Engineer: The target is an addiction module antitoxin from Pseudomonadota, possibly just one domain of it.

Target sequence: MKLIWRPEAVEDATTILDYVADRNRDAAERLSTSIAACADRLADHPFMYRPGRADGTREAVVHPNYLLIYRVVPGMIEIVNVVHARRDYP

Starting nanobody: DVQLVESGGGLVQAGGSLRLSCAASGFTFSNYNMYWGRQAPGKGREWVSGIDPSGDITYYASSVKGRFTISRDNAKNTLYLQMNNLKPEDTALYYCATFQSRSSGGPILRLYWGQGTQVTVSS

Here is the predicted structure of the unmutated complex.
Amino acid sequence: MKLIWRPEAVEDATTILDYVADRNRDAAERLSTSIAACADRLADHPFMYRPGRADGTREAVVHPNYLLIYRVVPGMIEIVNVVHARRDYP
Amino acid sequence: DVQLVESGGGLVQAGGSLRLSCAASGFTFSNYNMYWGRQAPGKGREWVSGIDPSGDITYYASSVKGRFTISRDNAKNTLYLQMNNLKPEDTALYYCATFQSRSSGGPILRLYWGQGTQVTVSS
Repeated sequence: MKLIWRPEAVEDATTILDYVADRNRDAAERLSTSIAACADRLADHPFMYRPGRADGTREAVVHPNYLLIYRVVPGMIEIVNVVHARRDYP
Repeated sequence: DVQLVESGGGLVQAGGSLRLSCAASGFTFSNYNMYWGRQAPGKGREWVSGIDPSGDITYYASSVKGRFTISRDNAKNTLYLQMNNLKPEDTALYYCATFQSRSSGGPILRLYWGQGTQVTVSS
């Protein structure tokens, strides 16, 4: 399936990775790799993760503290947000 | 390294049209989402439009929907923004962007921006 990052998700990921990199670059590199790998798996397995709390969304665990929030629509996967699992998730 | 170079900006009267180009190099252009953003004087940056690698899926901010068209030519590694029915409120520095890790830089996903091209719409 095709995959697009919504601008909001791009901003979320950039903010999170900058914050983590400023404190621990190795952790930011591992988190970045996990995010990219998760996005690649979603293209092949769009329903492998559970439904999200918001209607029409699903959530993929990229790290114990971070989730990708996404939608599966005809022909594509839309990454909507990247959130902290305990702080930012509605 | 990722390089994005915008062109096609200029001074245009309200109601006019411009076509912006973004020449991309340093990565496999056809594999990545591409975006247009803009920044008006004294304001924060805002997203304008986005397009998937194949060019089939597009996103537009509500303020430009119906007037602007994003497109890409993967054979030329070029992103475009056709801007029609321009308004003074469209006056801004326009820049293209992509979200990726650098091919030679490091493993961390980041947002890359071009230097931008100025669009000025006079009444």

Where do they meet?

Analyst: At a site spanning target strands and helices. The binder's CDR2 faces target K2 and R6, while CDR3 reaches the helical surface around L17, E29 and S32. Numbering is sequential along each chain, with no antibody scheme. All structures and binding effects here are computed, so experiments might disagree.

Engineer: Each trial modifies the parent sequence, the best binder so far. What do S54D and P107R do?

Analyst: Predicted affinity is higher, and both replacements are kept. In CDR2, D54 turns a hydrogen bond with target K2 into a salt bridge. In CDR3, R107 trades a backbone hydrogen bond to target S32 for a salt bridge with E29. Either charge pair could explain the gain.

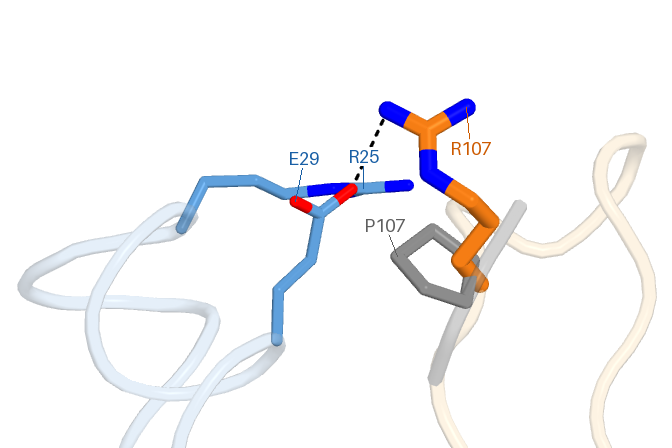
P107R beside target R25 and E29, with the old side chain gray, the new one orange and target residues blue. Each close-up shows one of several predicted models, with close polar atoms joined by dashes; only those that persist from model to model count as bonds in the text.

Engineer: And G106S with I108L, in CDR3?

Analyst: Predicted binding is weaker. Position 106 loses its faint target contacts. Isoleucine 108 lay against target L17, R25, A28, E29 and S32, whereas leucine keeps only A28 and E29, suggesting that shape matters.

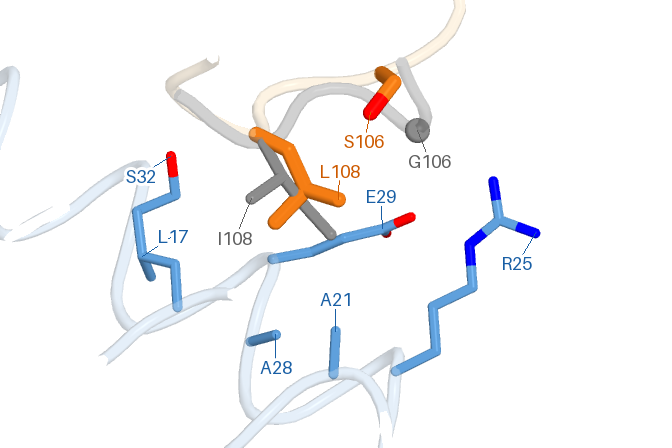
I108L and G106S, with target L17, R25, A28, E29 and S32.

Engineer: What about S101Q, also in CDR3?

Analyst: It raises predicted affinity and joins the parent sequence. Serine only grazed target S32, while glutamine hydrogen-bonds to T33, probably thanks to its longer reach. Binder L109 also gains contact with target L17.

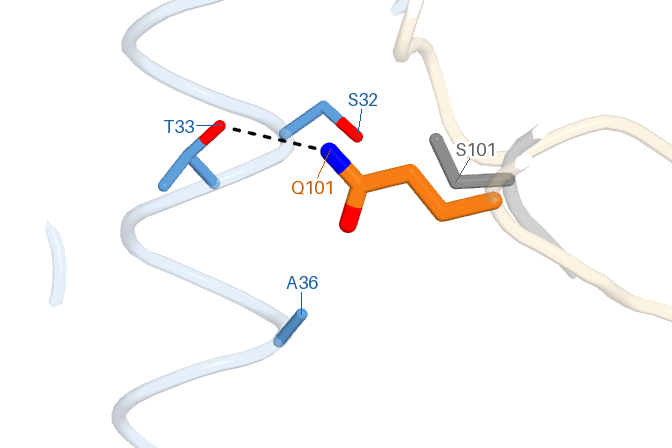
S101Q near target S32, T33 and A36.

Engineer: How does I108S fare?

Analyst: Predicted binding is much weaker. The small, polar serine gives up isoleucine's packing, and the binder's Q101 and R107 lose their bonds to target T33 and E29. Isoleucine seems to anchor the loop.

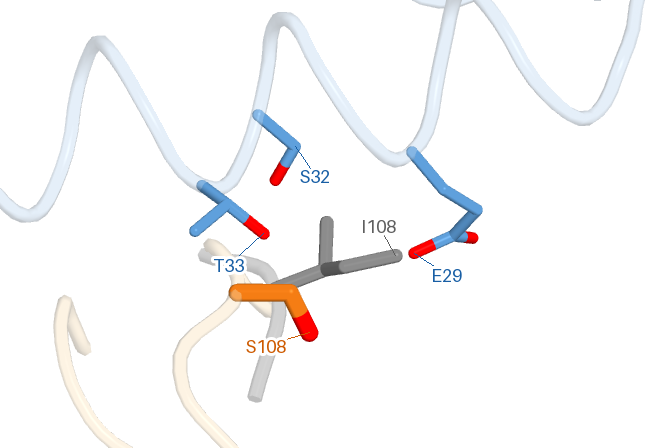
I108S near target E29, S32 and T33, with the old binder overlaid on the new pose.

Engineer: Suppose CDR3 takes Q100N and G106K?

Analyst: Predicted affinity drops. Neither residue at 100 holds a target contact. Glycine 106's backbone hydrogen-bonds to target R25 in this parent sequence, but lysine merely brushes E29, and the bonds to T33 and E29 disappear.

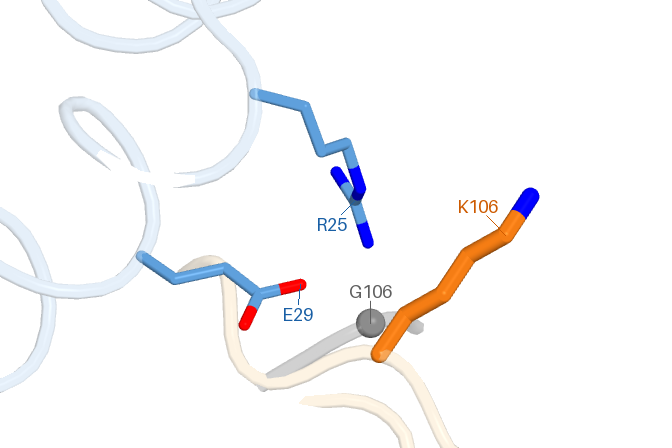
G106K with target R25 and E29.

Engineer: And Q100N paired with I108S?

Analyst: Predicted affinity is far lower. Position 100 still has no stable partner, and S108 only skims target S32. Since I108S alone is similarly costly, lost hydrophobic packing probably dominates.

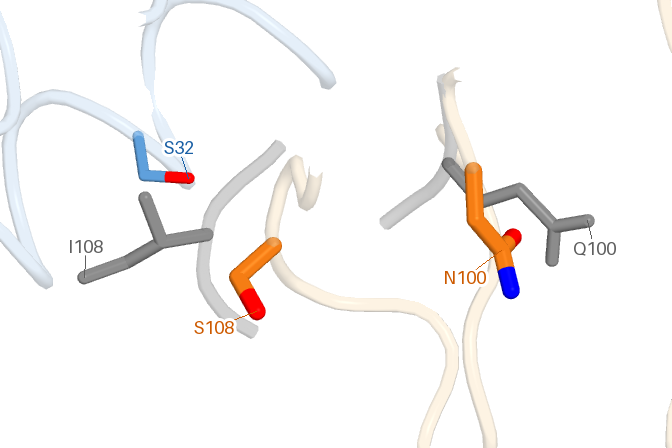
I108S and Q100N with target S32, the old binder superimposed on the new pose.

Engineer: In CDR2, what comes of D54N and Y59K?

Analyst: Much weaker predicted binding. Neutral N54 loses the salt bridge to target K2. K59 gains one with target E78 but gives up tyrosine's packing against R6. CDR3 contacts suffer too, so the cause is unresolved.

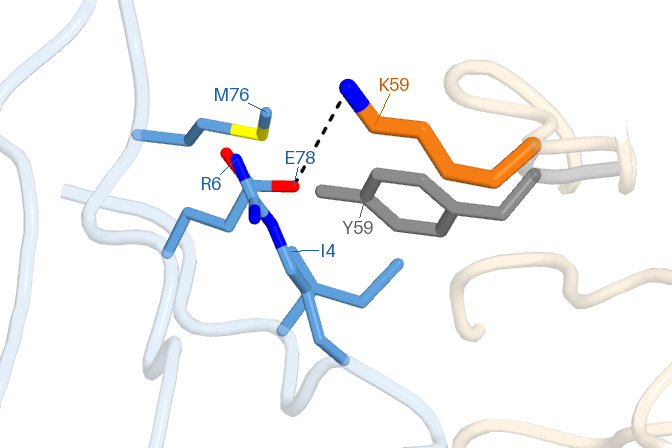
Y59K among target I4, R6, M76 and E78.

Engineer: How about Y35M in CDR1 with D56K in CDR2?

Analyst: The pair lowers predicted affinity. Methionine loses tyrosine's hydrogen bond to the target's W5 backbone and its contact with P7. Reversing the charge at 56 removes a salt bridge to target K2. Either loss could matter.

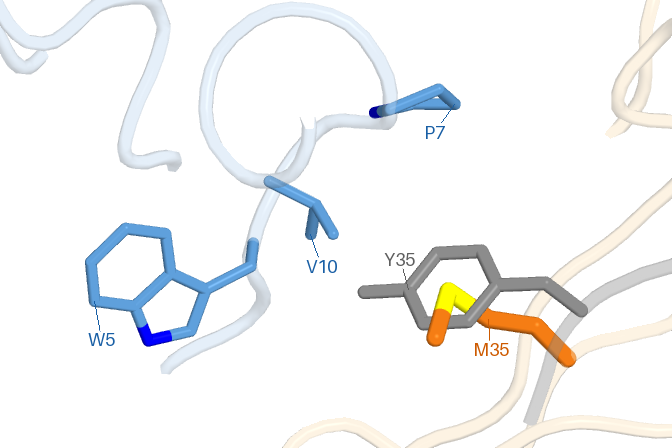
Y35M beside target W5, P7 and V10.

Engineer: What happens with I108R and L109V?

Analyst: Predicted binding weakens sharply. R108 forms a salt bridge with target E29, but binder R107 loses its own. V109 retains target I35, yet neither new side chain rests on L17, a hydrophobic contact that the charge pair may not replace.

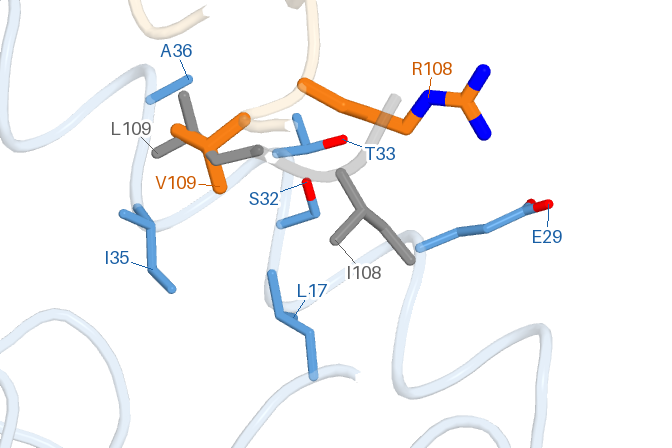
I108R and L109V with target L17, E29, S32 and I35, the old binder overlaid on the new pose.

Engineer: What does Q100N do alone?

Analyst: Predicted affinity is lower. Direct contacts don't explain it, as neither residue steadily touches the target. The bonds to target T33 and E29 vanish, so the shorter side chain may alter the loop's shape.

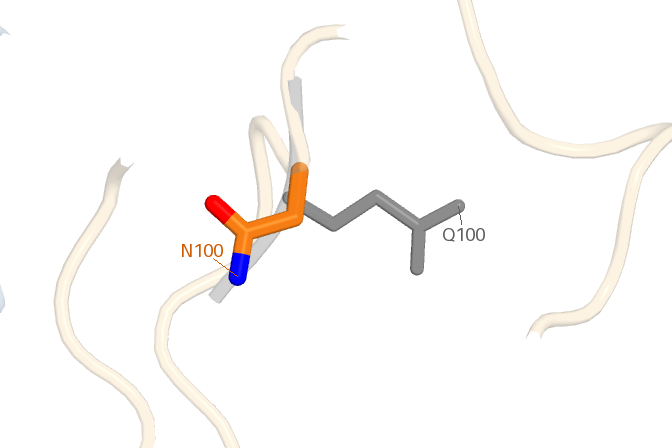
Q100N, with no target residue near enough to draw.

Engineer: And D52E in CDR2 with Q101H?

Analyst: Predicted affinity falls steeply. Either acid at 52 only grazes target K2 and I4. Histidine loses the hydrogen bond to target T33, perhaps because its ring cannot mimic glutamine's flexible amide, though this trial doesn't isolate it.

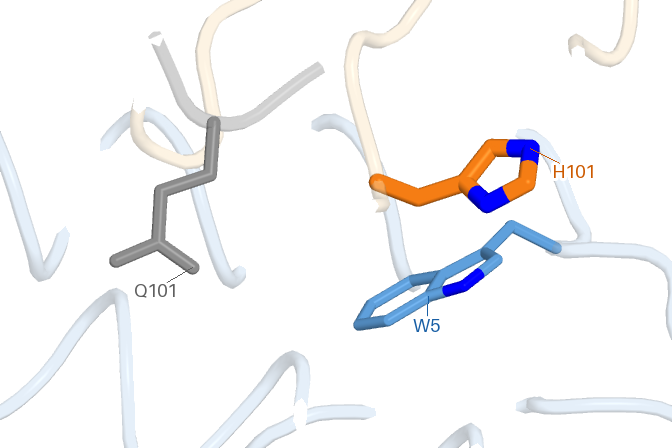
Q101H with target W5, the old binder superimposed on the new pose.

Engineer: What follows from Y59H and G106Q?

Analyst: Weaker predicted binding. H59 has little of tyrosine's contact with target R6. Q106 leans on target R25 without glycine's backbone hydrogen bond, and binder R107 loses its salt bridge. Glycine's flexibility may suit this loop.

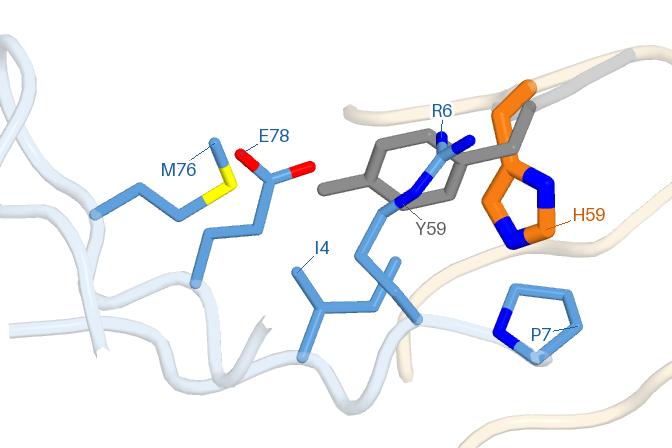
Y59H near target I4, R6 and P7.

Engineer: Take I57F, in CDR2, with L109Q.

Analyst: Predicted binding is far weaker. F57 keeps target M76 and exchanges I4 for K2 and G75. Q109 hydrogen-bonds to target S32 but loses leucine's packing on L17 and I35, plausibly a poor trade on a nonpolar patch.

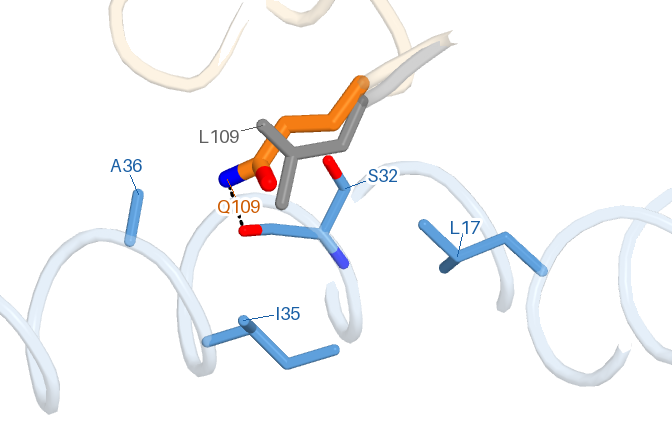
L109Q with target L17, S32, I35 and A36.

Engineer: What about Y59F and R107F?

Analyst: Predicted affinity declines. F59 keeps target R6 and adds I4, while F107 lies against target A21, A28 and E29. Phenylalanine cannot form arginine's salt bridge, which may outweigh the added packing.

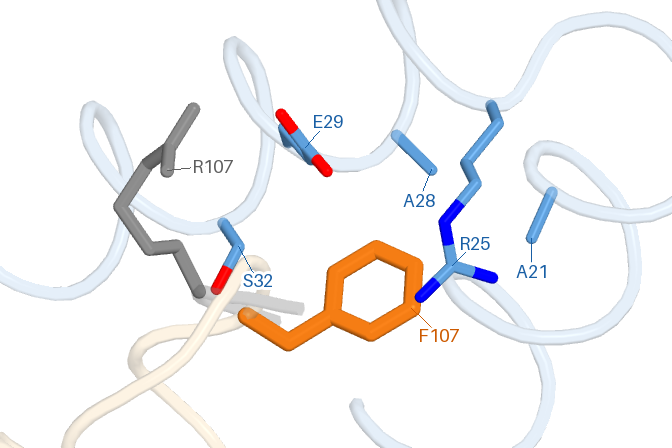
R107F beside target A21, A28 and E29.

Engineer: And Y59K with I108V?

Analyst: Predicted affinity is much lower. K59 pairs with target E78 but sits near the positive R6. The smaller V108 contacts target S32 and T33, leaving L17, A28 and E29. Repulsion and lost packing could both contribute.

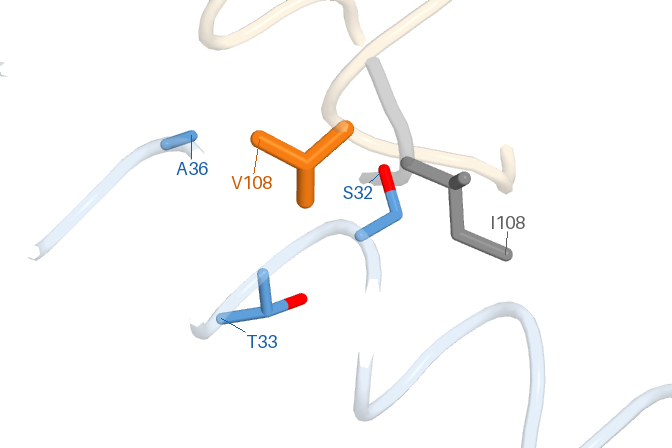
I108V near target S32, T33 and A36, with the old binder overlaid on the new pose.

Engineer: How do Q101T and R107P fare?

Analyst: They weaken predicted binding greatly. T101 meets target W5 instead of bonding to T33, and P107 exchanges the salt bridge with target E29 for contact with A36 and A37. Binder I108 leaves target L17 and A28, suggesting a displaced loop.

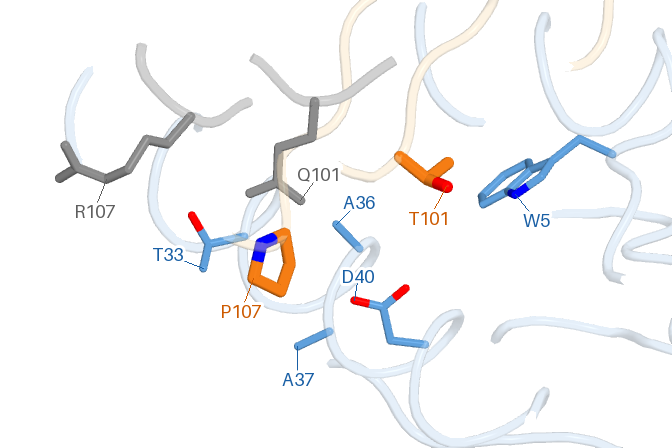
R107P and Q101T with target W5, T33, A36 and A37, the old binder superimposed on the new pose.

Engineer: What about G50Y and Y59R, in CDR2?

Analyst: Predicted binding is stronger, and both are kept. Where glycine had no stable contact, Y50 lies against target I4, R6 and P7 and hydrogen-bonds to E78. R59 leaves target R6 and only brushes M76 and E78. The new ring may take over the old tyrosine's role, but neither replacement is tested alone. Binder D52 also gains a salt bridge with target K2.

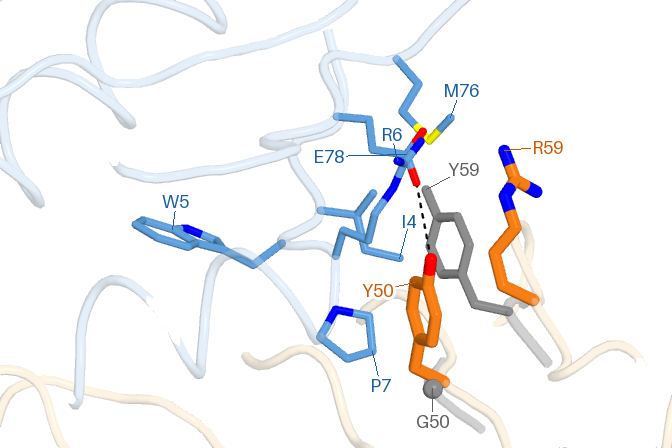
G50Y and Y59R with target I4, R6, P7, M76 and E78.

Engineer: Which design is best overall?

Analyst: The one carrying G50Y, S54D, Y59R, S101Q and P107R. Its predicted affinity is far higher than the starting design's, and its interface is modelled with confidence.

Final sequence: DVQLVESGGGLVQAGGSLRLSCAASGFTFSNYNMYWGRQAPGKGREWVSYIDPDGDITRYASSVKGRFTISRDNAKNTLYLQMNNLKPEDTALYYCATFQQRSSGGRILRLYWGQGTQVTVSS

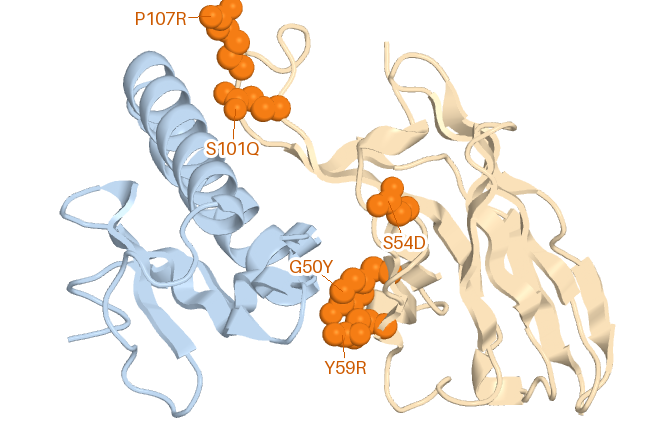
The final complex, with the target pale blue, the binder pale orange and side chains changed from the start as orange spheres.

Engineer: So what does this target want from a binder?

Analyst: Along the strands, the predictions favor aspartates at binder 52, 54 and 56 around target K2, and tyrosines at 35 and 50 that both pack and hydrogen-bond. Along the helices, they favor hydrophobic I108 and L109 against target L17, glutamine at 101 for target T33, and arginine at 107 for target E29.

They argue against serine at 108, and against shortening Q100 despite its lack of steady contact. Paired replacements also suggest, less certainly, avoiding other substitutes for I108, a side chain at 106, a polar residue at 109, or the loss of acids facing target K2.